Side-chain recognition between a minibinder and a CNP1-like protein

The binding site on this CNP1-like family protein from Sphingomonadales mixes nonpolar side chains with glycine-rich backbone, several aspartates and a few basic residues. A partner has to cover the nonpolar surface while compensating any polar groups that it strips of water.

The target sequence, which may be one domain of the protein, is: MTAYSSPGVATLLALATAALAASPAVHTPAPGSPERTAIVKTLHAGDDSAQSRFTFRAFRVLSAGPGAIAYVRAEGPVGTFQAILKRDGQAGWRKIWGEGDGGSNSCEVGARHYAWALQLLRTYTATPDAIFPGIVARTADLRRMAKTEPDTQCVGDLDDGPN

The starting design, a 90-residue minibinder that meets the site mainly through two helices, is: MKEVEVTLKDGKVIIRIRKEGKKLIVNAEVKMKFTWLEAQAIASAAAENFGLTEEEFRKAHKGMIKIRQKAKEKLNKGKPFKEVFEIDLS

The two are predicted to dock like this:
Amino acid sequence: MTAYSSPGVATLLALATAALAASPAVHTPAPGSPERTAIVKTLHAGDDSAQSRFTFRAFRVLSAGPGAIAYVRAEGPVGTFQAILKRDGQAGWRKIWGEGDGGSNSCEVGARHYAWALQLLRTYTATPDAIFPGIVARTADLRRMAKTEPDTQCVGDLDDGPN
Amino acid sequence: MKEVEVTLKDGKVIIRIRKEGKKLIVNAEVKMKFTWLEAQAIASAAAENFGLTEEEFRKAHKGMIKIRQKAKEKLNKGKPFKEVFEIDLS
């Protein structure tokens, strides 16, 4: 009598150990860290004066291979500004999109500016709101207002992007 | 009077500023767009060199944003921008 008790079950839940690489996570660099210092230096554009200091309301970074994308929203001396910065490998950070208080642009110009940013962020992530909070809704609102309120001034002073 | 010169974009943006009483006289030669943050840096250079108060600095920055917008409008039409402005600090 040979009772064959089942060695075959052991085998093969060969779990494809695709390591669950966590999707690249959005992070906020600590004050004084090298990453944060490099981004802040780029934003200052050589202006080290104390009266040009920023108070950050958002500071979000997403790593993308050897590079990264960042979104910041801050208060400066005359109002709020926001910006997108990109780092390509070892080349350092570059501001590629921005908006600041103290200017005035139409909803159509604003829609184009925000749509450009949204399209860019979608090349990095399926969830652009995780980097730039509210960008999806803001872009949609600006497009709608451009059609219904063509004379309304909807956005501030615009940097870079499609401009 | 002392003059502040700020050069950006490899010489394609040259801003020269004098202070005359409660006014800044700004000579702007702009062949390439400059940013909102660069407008702040220009105003900060003026504030440091002329001893501007915090309120005067805010007025200088707002004036530079207006100059930036006027320059951008002309650059969008494919033309360089060379004009003189007054910014009232009082």

All structures here are computed, so every effect on binding is a prediction rather than a measurement. Each trial makes one edit to the binder and is compared with the running best, initially the starting design.

1. Trp36→Tyr alters a helix 1 residue that lies against the target's Val78, Phe81, Gly100 and Asp157 and hydrogen-bonds to the backbone of Asp101. The variant is predicted to bind far worse. No reliable bound arrangement emerges, perhaps because the smaller phenol cannot reproduce the indole's combination of broad surface and well-placed donor.

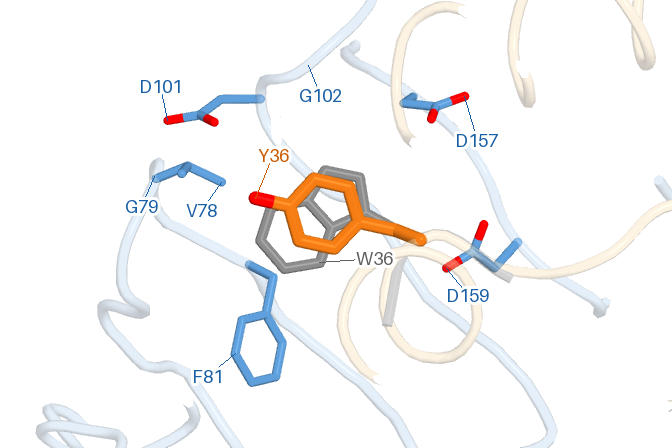
Trp36→Tyr near Val78, Phe81 and Asp101, with the old side chain gray, the new one orange and target residues blue. Each close-up shows one of several predicted models, with close polar atoms joined by dashes; the discussion ignores those that don't recur across predictions.

2. Thr35→Ser removes a methyl group from a loop residue resting on the target's Lys95 and Asp159. This design is expected to be a much stronger binder and becomes the running best. Serine only grazes those two residues, which suggests that less bulk here lets the neighboring helix settle more comfortably.

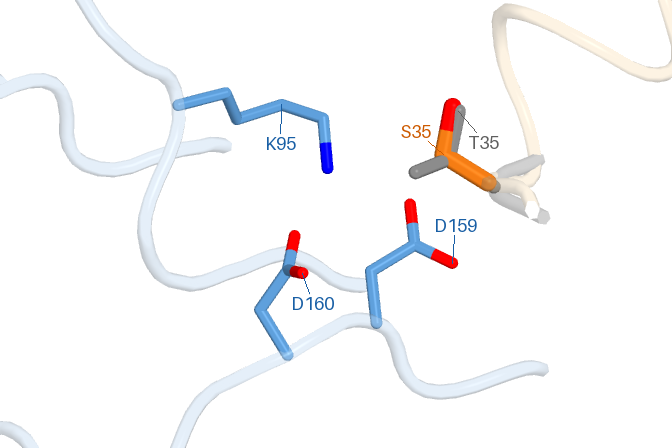
Thr35→Ser beside target Lys95, Asp159 and Asp160.

3. His61→Thr replaces a helix 2 ring that touches the target's Val78. The variant underperforms in silico. Threonine keeps that contact and others appear, but the binder's Gln40 and Phe57 lose Val78. A β-branched side chain may disturb how the helices gather around this valine.

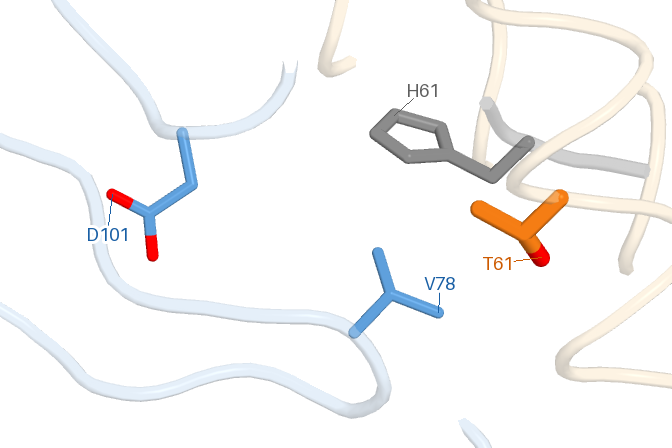
His61→Thr with target Val78 and Asp101.

4. Ile65→Phe enlarges a helix 2 residue in contact with the target's Asp157. Predicted binding is far worse, and the complex has no dependable geometry. The rigid ring is probably too large for the available space.

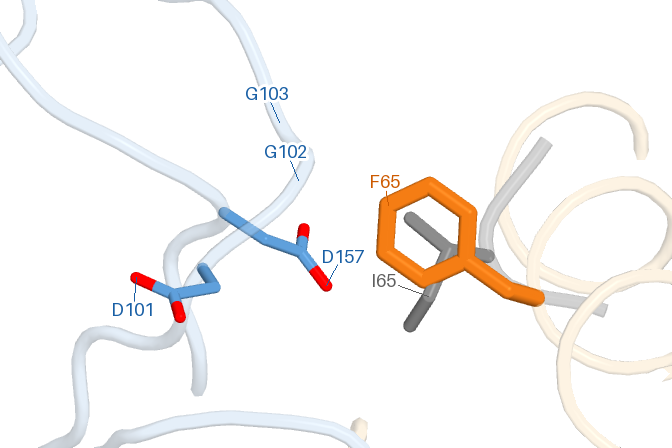
Ile65→Phe near target Gly102, Gly103 and Asp157.

5. Ser35→Asp puts a charge where serine lightly brushes the target's Lys95 and Asp159. A much weaker binder is expected. Aspartate forms a salt bridge with Lys95 but also approaches the target's Asp159 and Asp160, whose repulsion likely outweighs the gain.

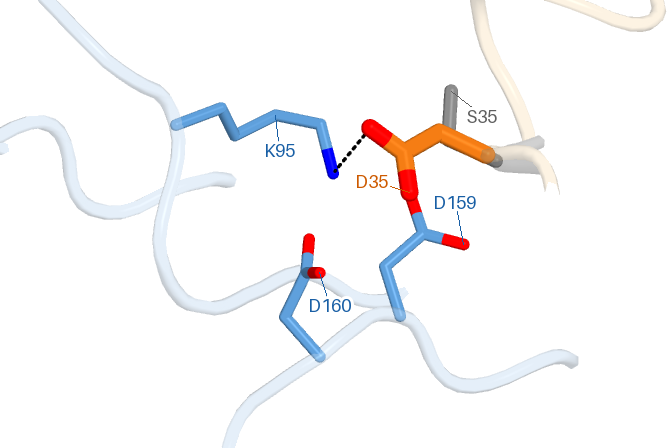
Ser35→Asp among target Lys95, Asp159 and Asp160.

6. Gln40→Leu swaps an amide for hydrocarbon in helix 1, against the target's Pro77 and Val78. The variant underperforms by a wide margin in silico and cannot be placed with confidence. Although both partners are nonpolar, the position may need glutamine's slender reach or polar tip.

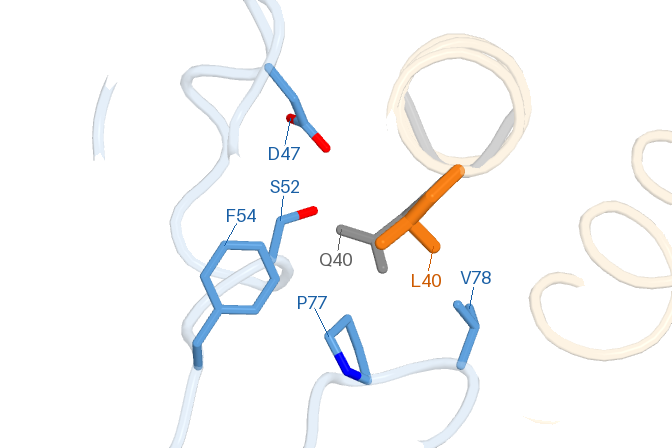
Gln40→Leu laid onto the earlier design's pose, near target Pro77 and Val78.

7. Phe57→Asn removes a helix 2 ring that covers the target's Gln51, Pro77 and Val78. The design is predicted to bind much worse. Asparagine scarcely reaches Gln51, while the binder's Trp36 loses Val78 and its Gln40 loses Pro77. The ring thus appears to support its neighbors' packing as well as its own.

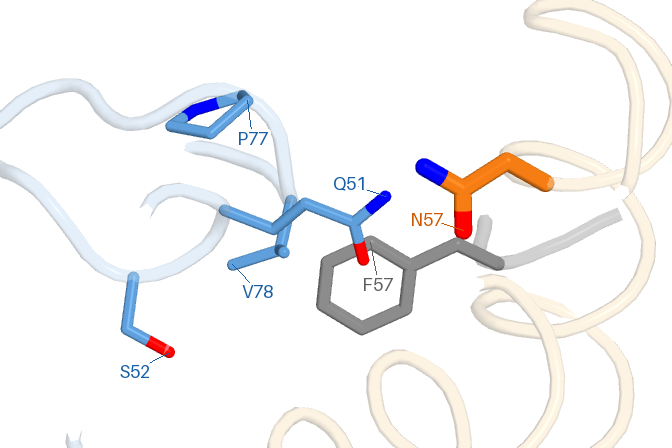
Phe57→Asn facing target Gln51, Pro77 and Val78.

8. Lys62→Arg changes a helix 2 residue that has no lasting contact with the target. The variant outperforms in silico and becomes the running best, carrying Ser35 with it. Arginine lies against the target's Gly102, where its flat guanidinium group plausibly suits the exposed backbone.

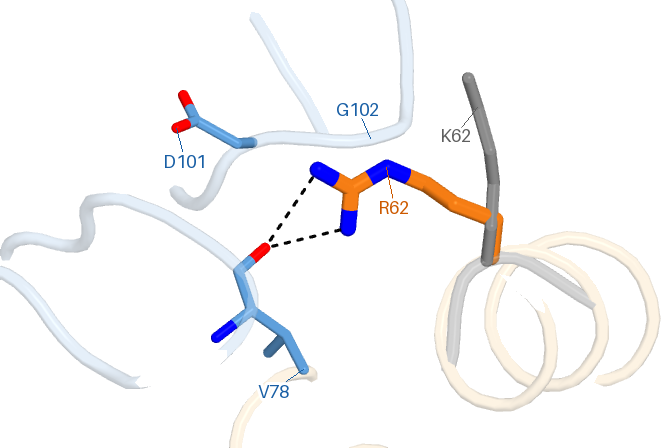
Lys62→Arg near target Val78, Asp101 and Gly102.

9. Ala41→Lys lengthens a helix 1 residue that touches the target's Asp47. Predicted binding is essentially unchanged, so alanine stays. Lysine keeps the contact and hydrogen-bonds to the backbone of target Ala45, but the binder's Ser44 loses its hydrogen bond to Asp47. Gain and loss may cancel.

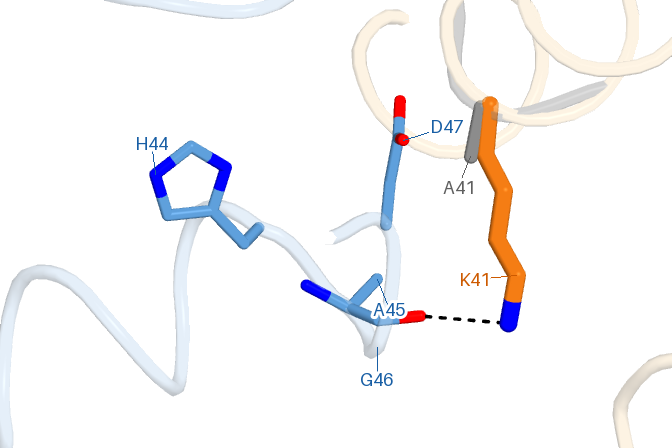
Ala41→Lys beside target Ala45 and Asp47.

10. Gln40→Leu recurs, now in the design containing Arg62, where glutamine contacts the target's Val78. The variant is again expected to be a far weaker binder. Its placement remains uncertain, and the agreement between two backgrounds suggests that the difficulty is local to this position.

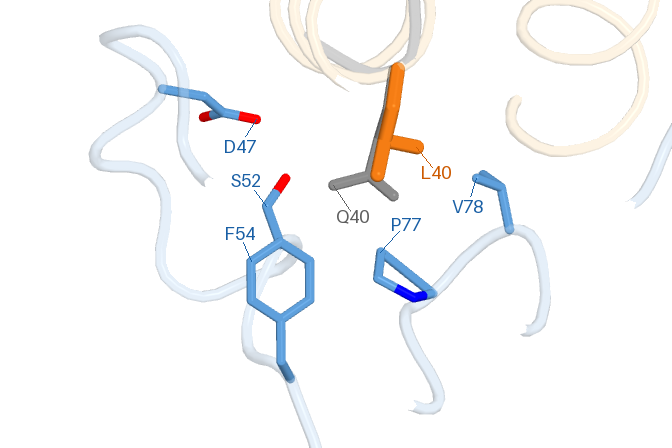
Gln40→Leu superimposed on the earlier design's pose, with target Phe54, Pro77 and Val78.

11. Trp36→Glu substitutes a carboxylate for the indole that spans the target's Val78, Phe81, Gly100 and Asp157. In silico, the design underperforms severely, with no well-defined complex. Glutamate presumably gives up nonpolar surface while bringing negative charge toward the target's aspartates.

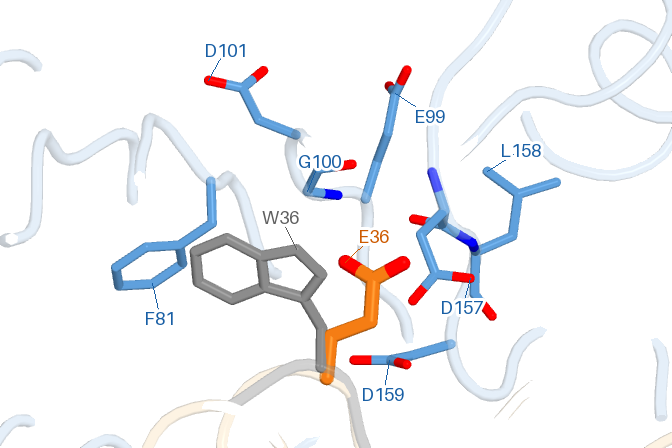
Trp36→Glu laid onto the earlier design's pose, near target Phe81, Asp157 and Asp159.

12. Trp36→Arg offers a cation to the same target surface, where the indole donates a hydrogen bond to the Asp101 backbone. This variant is also predicted to bind far worse, and no trustworthy arrangement results. Complementary charge apparently cannot replace the shape of the fused rings.

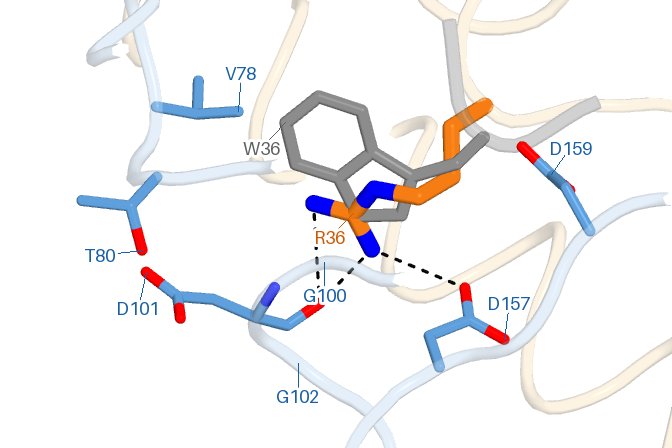
Trp36→Arg with target Val78, Asp101 and Asp157.

13. Ala47→Glu adds an acid at a helix 1 position with no persistent target contact. The result is expected to be a weaker binder. Yet glutamate forms a salt bridge with the target's Arg53, and the binder's Arg62 and Ile65 gain packing. These contacts do not explain the decline.

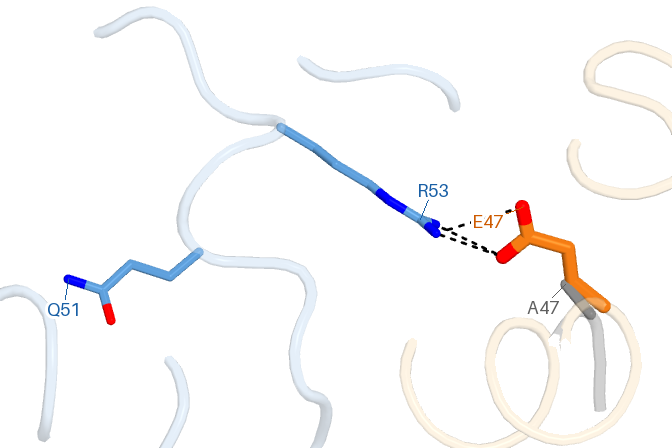
Ala47→Glu near target Gln51 and Arg53.

14. Arg68→Met neutralizes a helix 2 residue that forms salt bridges with the target's Asp157 and Asp159 and hydrogen-bonds to the Leu158 backbone. The variant is predicted to bind much worse and lacks a convincing bound position. Methionine is long and flexible, so the missing charge and donors are the likely cause.

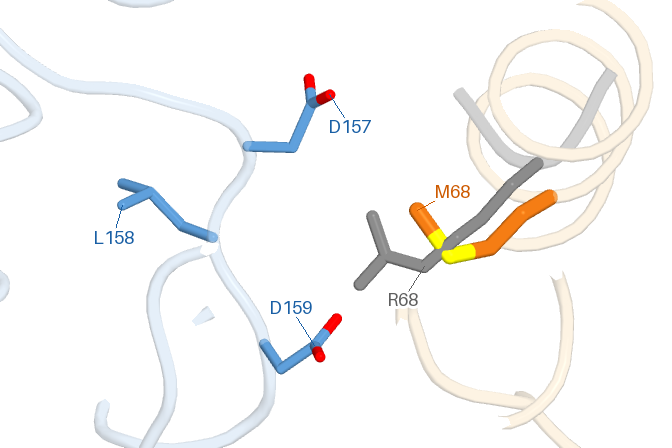
Arg68→Met facing target Asp157, Leu158 and Asp159.

15. Arg68→Val places a short, branched group where arginine bridges the same two target aspartates. It underperforms heavily in silico. The binding geometry is again unresolved, consistent with a side chain that offers this acidic strand neither reach nor charge.

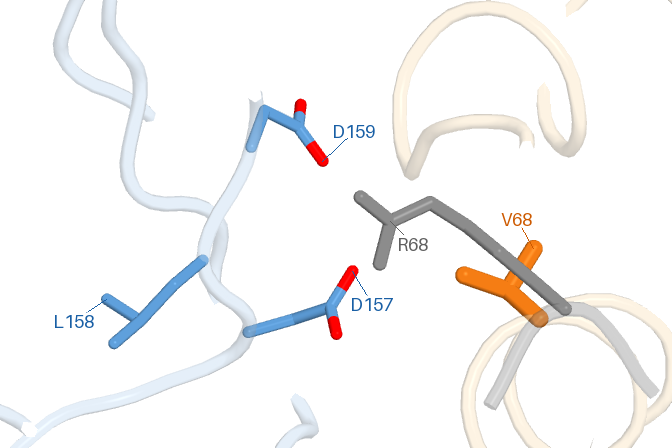
Arg68→Val beside target Asp157, Leu158 and Asp159.

16. Arg68→Lys substitutes an amine for the guanidinium that engages target Asp157, Leu158 and Asp159. The design is predicted to bind better and becomes the running best. Lysine retains both salt bridges and the hydrogen bond, and also nestles against Asp157. The binder's Trp36 gains target Thr80 and its Arg62 gains target Asp101, so the slimmer cation may permit a closer fit.

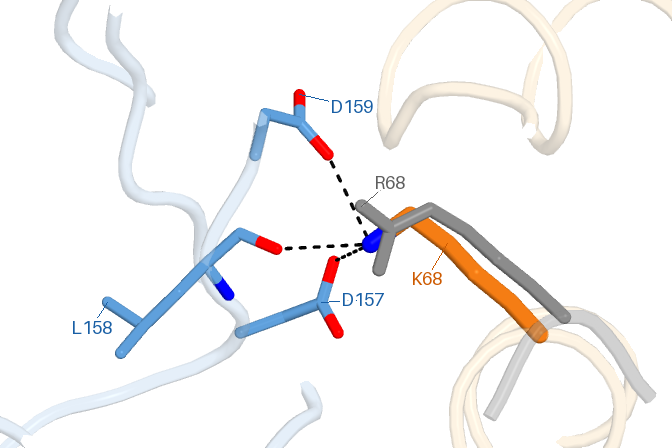
Arg68→Lys with target Asp157, Leu158 and Asp159.

17. His61→Val puts an aliphatic group where the imidazole meets the target's Val78. A far weaker binder is expected. Valine still touches Val78, as the binder's Arg58 and Arg62 now do, but its Gln40 loses that contact and its Trp36 loses target Gly79 and Thr80. As with threonine, β-branching or loss of the ring may shift the surrounding packing.

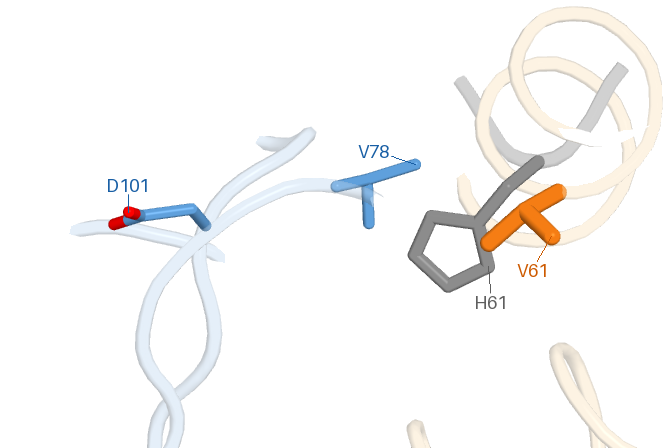
His61→Val near target Val78 and Asp101.

The best design overall is that of trial 16, which combines Thr35→Ser, Lys62→Arg and Arg68→Lys and is predicted to bind far better than the start. Its sequence is: MKEVEVTLKDGKVIIRIRKEGKKLIVNAEVKMKFSWLEAQAIASAAAENFGLTEEEFRKAHRGMIKIKQKAKEKLNKGKPFKEVFEIDLS

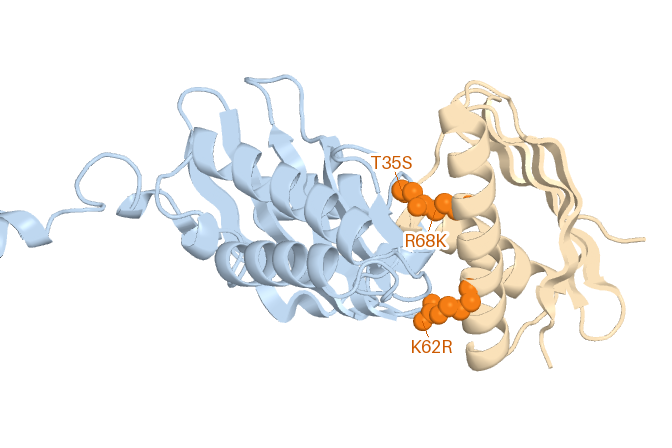
The final complex, with the target pale blue, the binder pale orange and the side chains that differ from the start as orange spheres.

The predictions favor a binder anchored by Trp36, which covers the target from Val78 to Phe81 and hydrogen-bonds to the Asp101 backbone. Around the target's Pro77 and Val78, they favor keeping the binder's Gln40, Phe57 and His61. Binder Leu37 adds nonpolar contact with target Leu43, Phe54 and Phe81, although no trial tests it. The target's Asp157 and Asp159 call for a cation at binder position 68, with lysine preferred to arginine, while arginine is preferred at position 62, beside target Gly102. Binder position 35 does best with small, neutral serine.

On the binder, the predictions argue against acids at positions 35, 36 and 47, tyrosine or arginine at 36, leucine at 40, a small polar group at 57, β-branched residues at 61, phenylalanine in place of Ile65, and nonpolar side chains at 68. A new salt bridge or hydrogen bond is not enough by itself to improve predicted binding. The favored edits are conservative ones that adjust size and shape while preserving charge.